The target is a DUF1877 family protein from Intrasporangiaceae.

Target sequence: MGIDVAFFSAPSDAAAAEAERRPGGPLGWPVQVGTRKTGWLRKEAVIEEAGAAFDGFAARGYDGVVNMGKLEELLTGAPYDRLEEDPRWGGEISDDDPPEDCGVLSVTDTLRDALAAAPEGALENIVGAWAQTEELAPQDGEGPTRDDLDRHLAFLHQLRDLAARAHDTGHHLYWYFQT

Starting antibody Fv, numbered sequentially along each chain: VH: QVQLQQSGPGLVKPSGTLSLTCAVSGATNDGYYRKSWVRQSPGRGLEWIGGISGKGNTEYSPSLKSRVTMSVDQPKNQFSLHLTSVTAADTAVYYCARRRRFREYWGQGTLVTVSS VL: DIQLTQSPSSLSVSVGDRVTITCRASQAIRGFAAWYQQKPGKAPKLLLYANTILYSGVPSRFSGSGSGTDFTLTISSLQPEDFATYYCQHQSQGLFFGGGTKVEIK

Here is the predicted structure of the unmutated complex.
Amino acid sequence: MGIDVAFFSAPSDAAAAEAERRPGGPLGWPVQVGTRKTGWLRKEAVIEEAGAAFDGFAARGYDGVVNMGKLEELLTGAPYDRLEEDPRWGGEISDDDPPEDCGVLSVTDTLRDALAAAPEGALENIVGAWAQTEELAPQDGEGPTRDDLDRHLAFLHQLRDLAARAHDTGHHLYWYFQT
Amino acid sequence: QVQLQQSGPGLVKPSGTLSLTCAVSGATNDGYYRKSWVRQSPGRGLEWIGGISGKGNTEYSPSLKSRVTMSVDQPKNQFSLHLTSVTAADTAVYYCARRRRFREYWGQGTLVTVSS
Amino acid sequence: DIQLTQSPSSLSVSVGDRVTITCRASQAIRGFAAWYQQKPGKAPKLLLYANTILYSGVPSRFSGSGSGTDFTLTISSLQPEDFATYYCQHQSQGLFFGGGTKVEIK
């Protein structure tokens, strides 16, 4: 497992940029901040867990650029190659040099809106095709199992719920990753 | 589509200045992209020469920094490399690159030969 | 300055083989690694970013792992089109490349 990831919403790029500086990211994951003595020759880690500062969820195994671009193509019919024209697709959210061990990228508003507006059953209808994209397909060539599809669909429902809340409040979607 | 087109002389005399330009087409929001130059001499691997961050800060390879300058012409959407006091050791294919995390574009490469 | 050492420098392999290429940084870092594929006469092509993330259109037989000083690229079942030279790069610190690994199909 190379990285931990989360999808979250924020009212602006400036607000989302705070997640890059926040210990433990937008969800306030536990981080070690020091050590203390607890006895003779004994030390314990000092752990801070700030807790969630942003509406979001952990989403190991999904990226906010390629996986989301393929999802948007399936939901809207807009060609994947046209995403280069949208500055929010995998977009940098500040002009500061990024941290070396984490980052935040924007997600398109068109994907947020498509997810928020998706009719009942729309995610179920596309999850099979999404699971078979080159980047998500199982390595063994057998195609996705039922368990794979259930896992992908659970993620899509979490993302849709986040997108709907973001749409309702005028917030944008973002993807956070850390080592 | 975003394309990077390189231009500049393919032959440079020893002790002269190597100058290359990379023109970016098909893009209008270039201020967030890191721009860099990379070279590859015959039989060797890739060597990073230097780059300009999204903030406009330059970084150069320590082995080349006394001889290298990079610049950006933002209205023309171009960036350039200048390498002074060249020798035969600077003969290589030179590539420009433009990157924003998961979006990376390369020029076609320019063979520059340093020869009298 | 971070130096990246790749191993092995070359491989002779057959279609279907599992291939593992390693990249070692000269000092421990909390950055991300990228992996590139380069075929003769062509510019390098990004395969992986942020240690494990596949670039668009890169098949899942490519995978990456590692942290700190040690990073790996794995090809789970080599295909004929995978003949190339592979480079690691540290994404955050001067963008230095590893020395490259030439993968030759037997």

All structures and binding effects here come from computation and would need experiments to confirm them.

What does light S56N do in the opening round? Result: it is predicted to be neutral, so the starting design remains the reference, the best so far. Light Ser56 hydrogen-bonds to target Tyr80. Asparagine still rests against that ring, touches target Val66 and bonds to target Lys70 instead, apparently an even trade.

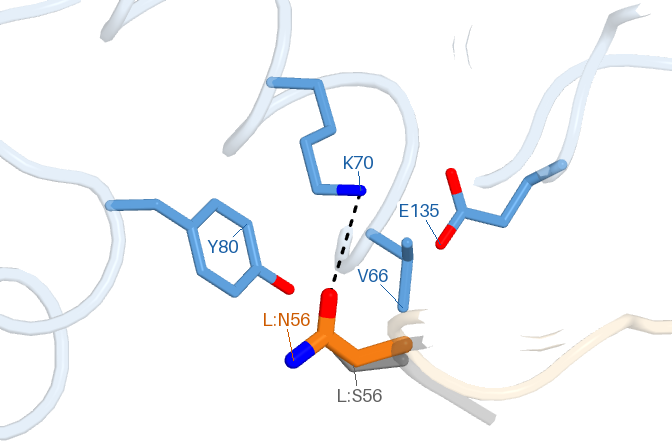
Light S56N near target Val66, Lys70 and Tyr80, with the old side chain gray, the new one orange and target residues blue. These views use one predicted model apiece and draw its polar contacts as dashes; only those that persist from model to model count as bonds in the text.

How does heavy K55S + light R30K + light T52V fare? Result: it comes out behind in the prediction, with no reliable placement on the target. In the reference, heavy Lys55 lies against target Asp96, light Arg30 forms a salt bridge with target Asp101, and light Thr52 grazes target Gly2 and Ile3. The cost cannot be assigned to one edit.

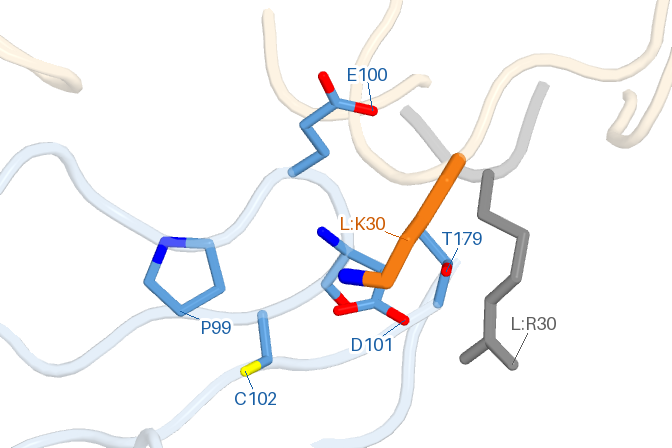
Light R30K, overlaid on the earlier pose, near target Glu100 and Asp101.

What about heavy S53Y + heavy F102G + light F32Y? Result: the combination is predicted to impair binding, and its pose is uncertain. Glycine removes the heavy Phe102 ring from target Val65, Leu105 and Trp175, a plausible cost. But the other edits also add a hydroxyl to light Phe32, by target Phe177, and bulk near target Asp97.

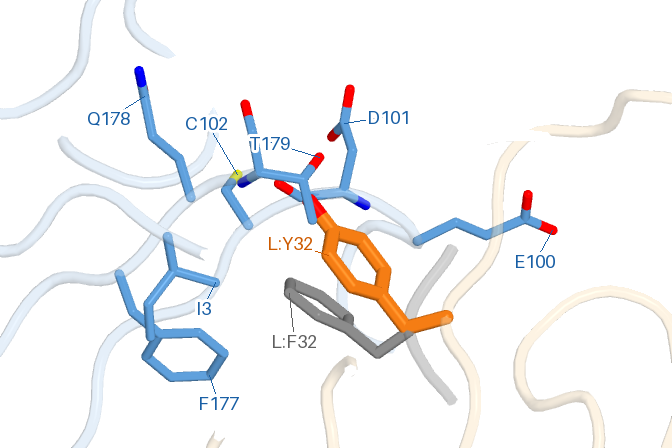
Light F32Y, overlaid on the earlier pose, near target Cys102, Phe177 and Thr179.

What happens with heavy R103D alone? Result: it is predicted to be deleterious, leaving no dependable pose. Heavy Arg103 lies against target Trp89 and hydrogen-bonds to its backbone. Aspartate cannot donate that bond, and nearby target Glu84 and Asp86 may repel it.

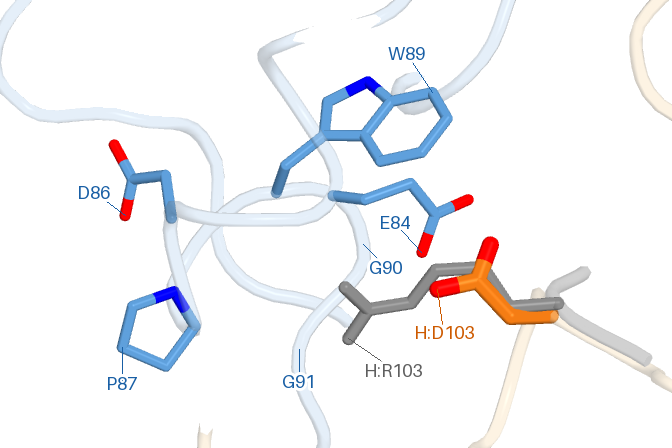
Heavy R103D, overlaid on the earlier pose, near target Glu84, Asp86 and Trp89.

Where does heavy R100W + light F32D + light S92N lead? Result: it is predicted to be neutral, in a different pose, and the reference stands. Heavy Arg100 bonds to the target Glu92 backbone, whereas tryptophan meets target Asp63, Val65 and Val66. Both new light residues merely brush target Thr179, so the new contacts may simply offset the lost ones.

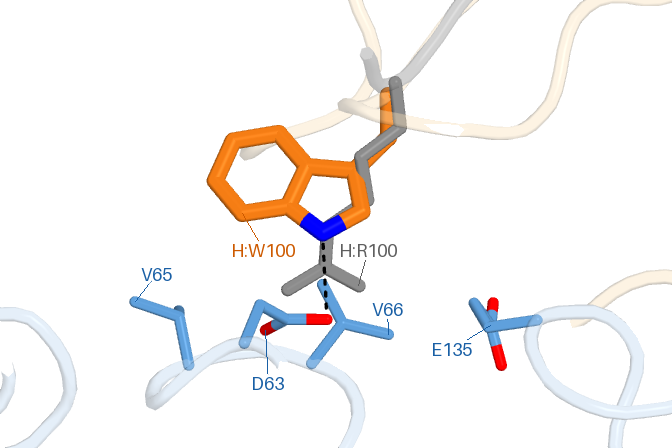
Heavy R100W near target Asp63, Val65 and Val66, with the old binder overlaid on the new pose.

What is the effect of light R30D? Result: the prediction puts it behind, without a trustworthy pose. The salt bridge from light Arg30 to target Asp101 becomes impossible, and an acid facing target Glu100 and Asp101 is probably repelled.

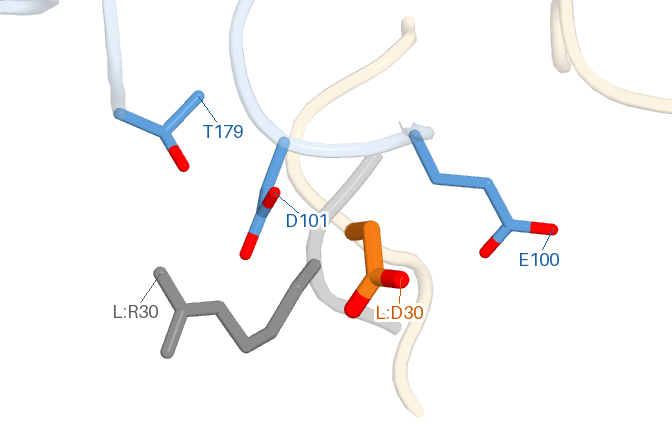
Light R30D, overlaid on the earlier pose, near target Glu100 and Asp101.

And light F32N + light I53K? Result: the pair is predicted to impair binding, and no convincing complex forms. Light Phe32 covers target Cys102 and Phe177, while light Ile53 contacts target Ile3, Asp63 and Trp175. Polar replacements probably suit these largely hydrophobic patches poorly, though their effects are not separated.

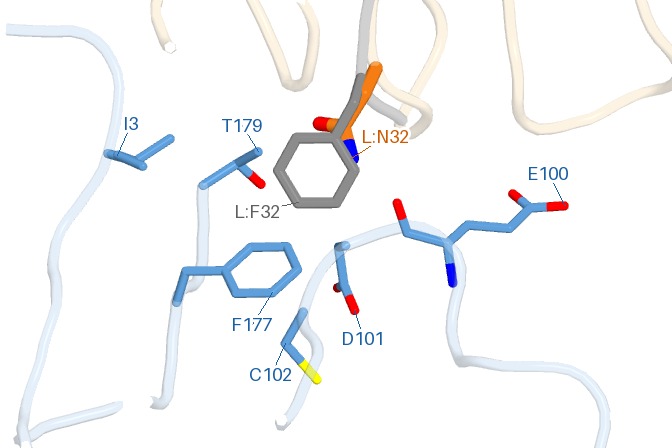
Light F32N, overlaid on the earlier pose, near target Cys102 and Phe177.

What does light I53F bring? Result: the modelled interface improves greatly, and this becomes the reference. Phenylalanine keeps the isoleucine's contacts with target Ile3, Asp63 and Trp175 and also reaches target Val5. Light Phe32 and Asn51 now meet target Ile3 too. The ring seems to fill this patch better, even though heavy Lys55 leaves target Asp96 and heavy Phe102 leaves target Trp175.

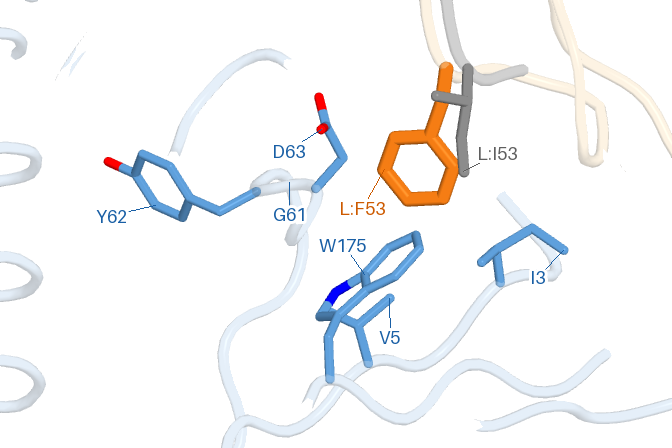
Light I53F near target Ile3, Val5, Asp63 and Trp175.

How does heavy R100K + light R30K compare? Result: it is predicted to be beneficial, and both edits enter the reference. Heavy Lys100 keeps the arginine's contact with target Glu92, adds target Gly91 and bonds to the target Pro87 backbone. Light Lys30 gives up the salt bridge but lies along target Glu100 and Asp101. Both retain positive charge beside acids, and either could supply the gain.

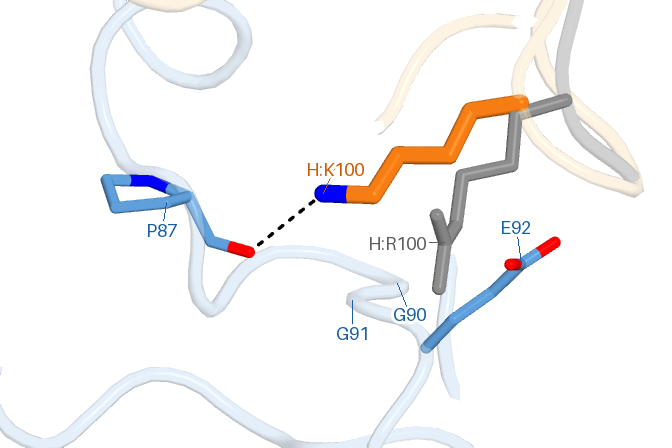
Heavy R100K near target Pro87, Gly91 and Glu92, with the old binder overlaid on the new pose.

What follows from light F53W? Result: it is predicted to be strongly deleterious. Tryptophan touches the same target residues as phenylalanine, yet light Thr52 loses target Ile3, and light Ser60 loses its bonds to the backbone of target Glu134 and Ala137. The larger ring may push its neighbours out of place.

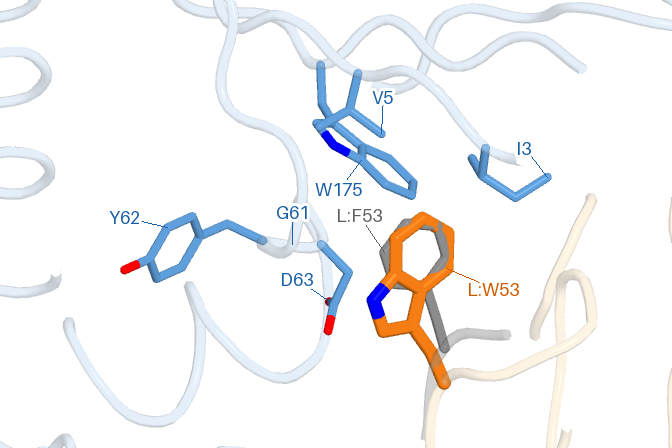
Light F53W near target Ile3, Val5, Asp63 and Trp175.

What of heavy R103Q + light Y49R? Result: it falls far behind in the prediction, with no settled pose. The edits replace heavy Arg103, bonded to the target Trp89 backbone, and light Tyr49, which lies against target Asp63 and hydrogen-bonds to it. Either change could be responsible.

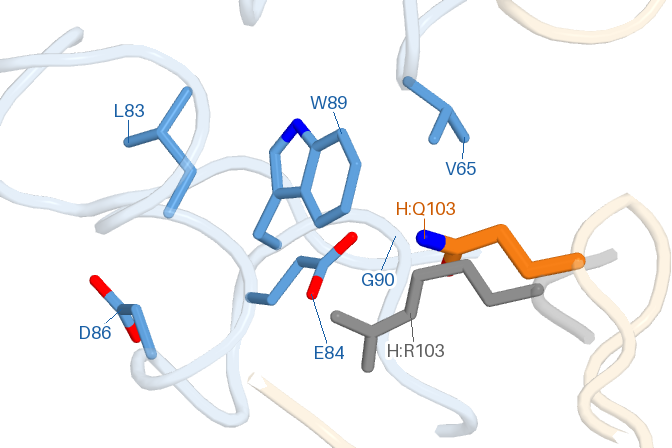
Heavy R103Q near target Glu84, Asp86 and Trp89.

How does heavy R101T + light K30D + light G31N turn out? Result: it is predicted to impair binding severely, and the pose is unresolved. Heavy Arg101 spans target Glu92, Pro98 and Phe177, probably beyond threonine's reach. Light position 30 again turns acidic beside target Asp101, and a side chain at light 31 might disturb its backbone bond to target Glu100.

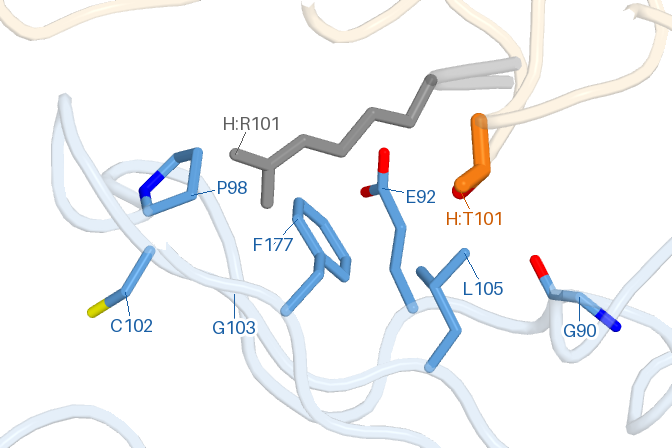
Heavy R101T, overlaid on the earlier pose, near target Glu92, Pro98 and Phe177.

What changes with heavy Y32N + heavy R99E? Result: the pair comes out ahead in the prediction and is carried forward. Neither old residue holds a steady contact in the reference. Heavy Asn32 only skims target Glu92, and heavy Glu99 makes no lasting contact, so the contacts do not explain the gain.

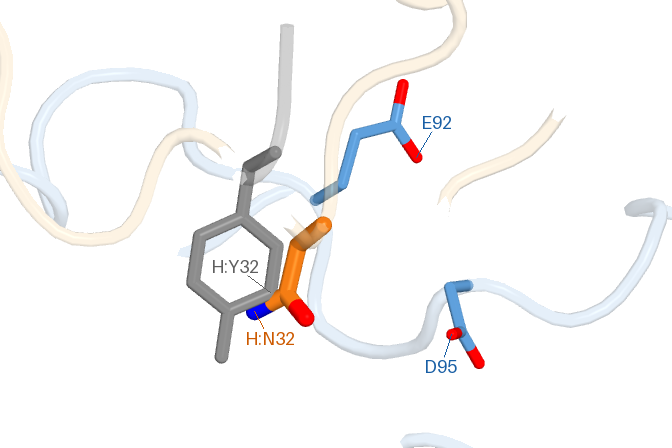
Heavy Y32N near target Glu92 and Asp95.

What comes of light Y49F + light F53Y? Result: the modelled interface deteriorates. Without its hydroxyl, light Phe49 cannot bond to target Asp63, and it trades target Trp175 for Val66. Light Tyr53 keeps the old contacts and adds target Gly61, while light Thr52 loses target Ile3. Both the removed and the added hydroxyl are suspects.

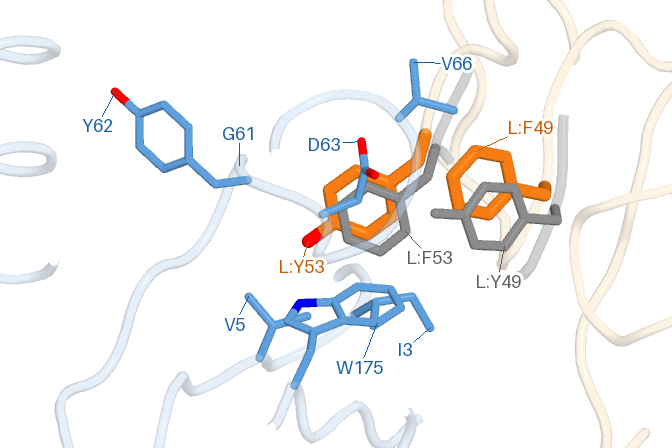
Light Y49F + F53Y near target Ile3, Asp63, Val66 and Trp175.

How about light G31T? Result: it is predicted to be deleterious. Light Gly31 only grazes target Glu100 and Thr179, whereas threonine sits against target Glu100, and light Lys30 gains a backbone bond to target Thr179. These contacts do not explain the loss; perhaps the loop needs glycine's flexibility.

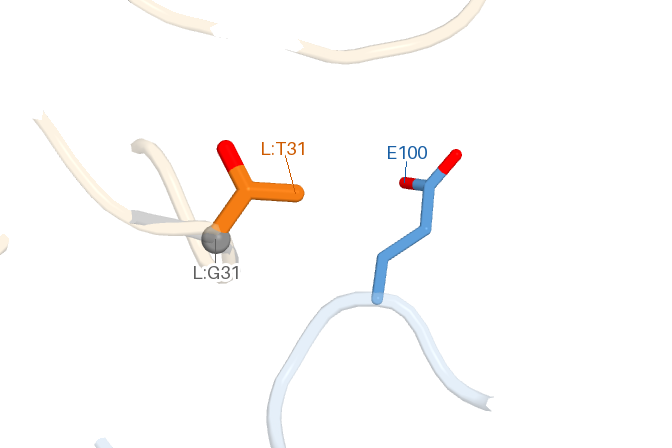
Light G31T near target Glu100.

Where does heavy N29I + heavy S53N + heavy R103I land? Result: it is predicted to improve binding and becomes the reference. Heavy Asn53 bonds to target Asp96, where serine had no steady partner. Heavy Ile29 loses a faint touch on target Pro87, and heavy position 103 has no lasting contact before or after. Heavy Gln1 and Val2 also reach target Asp81 and Glu85, respectively. The new bond may help, but no edit is isolated.

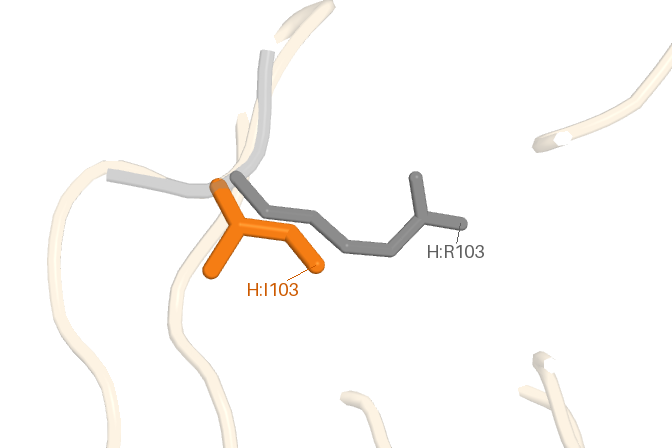
Heavy R103I, with no target residue close enough to be drawn.

What does light F32Y + light Y49R do? Result: the prediction places it behind. Light Tyr32 bonds to the target Asp101 backbone but loses target Ile3, Cys102 and Gln178. Light Arg49 forms a salt bridge with target Asp63 but abandons target Val65 and Trp175. Heavy-chain bonds to target Asp96 and Glu84 also go. The new polar bonds apparently cannot repay these losses.

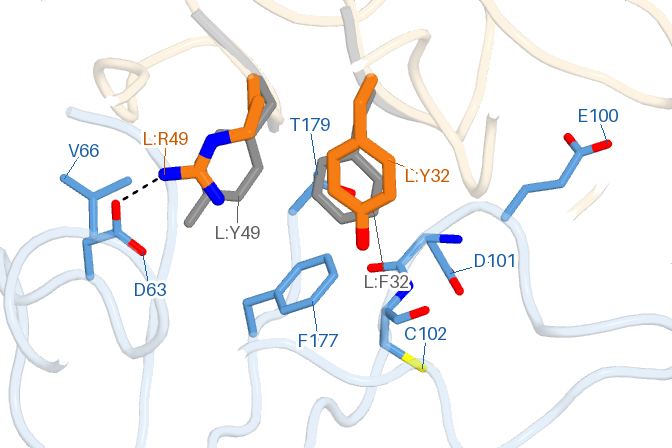
Light F32Y + Y49R near target Asp63, Asp101 and Phe177.

The best design therefore carries heavy N29I + Y32N + S53N + R99E + R100K + R103I and light R30K + I53F. It comes out far ahead of the start in the prediction, with a confidently modelled interface.

Final sequence: VH: QVQLQQSGPGLVKPSGTLSLTCAVSGATIDGNYRKSWVRQSPGRGLEWIGGINGKGNTEYSPSLKSRVTMSVDQPKNQFSLHLTSVTAADTAVYYCAREKRFIEYWGQGTLVTVSS VL: DIQLTQSPSSLSVSVGDRVTITCRASQAIKGFAAWYQQKPGKAPKLLLYANTFLYSGVPSRFSGSGSGTDFTLTISSLQPEDFATYYCQHQSQGLFFGGGTKVEIK

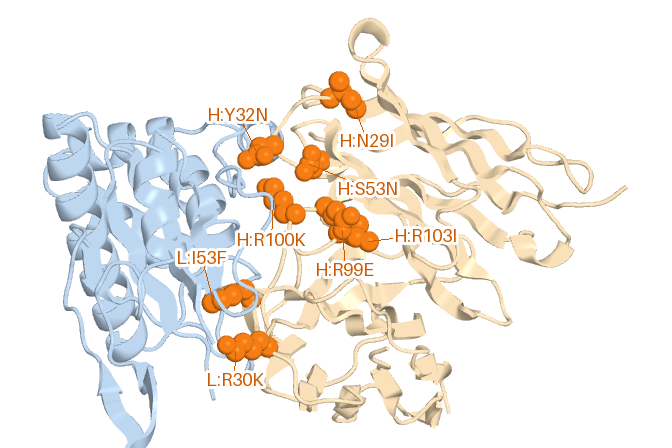
The final complex, target pale blue and binder pale orange, with side chains that differ from the start as orange spheres.

So what does this target want? The predictions favor aromatic rings on its hydrophobic patches, most clearly phenylalanine at light 53 against target Ile3, Val5 and Trp175. With less direct evidence, they favor phenylalanine at light 32 by target Phe177 and tyrosine at light 49, which combines packing with a bond to target Asp63.

Around these rings, the best model meets target acids with positive or hydrogen-bonding side chains. Light Lys30 faces target Asp101, heavy Lys100 and Arg101 engage target Glu92, and heavy Asn53 and Asn57 bond to target Asp96. The predictions argue against aspartate at light 30 or heavy 103, tryptophan at light 53, threonine in place of light Gly31, and giving up ring packing for new polar bonds.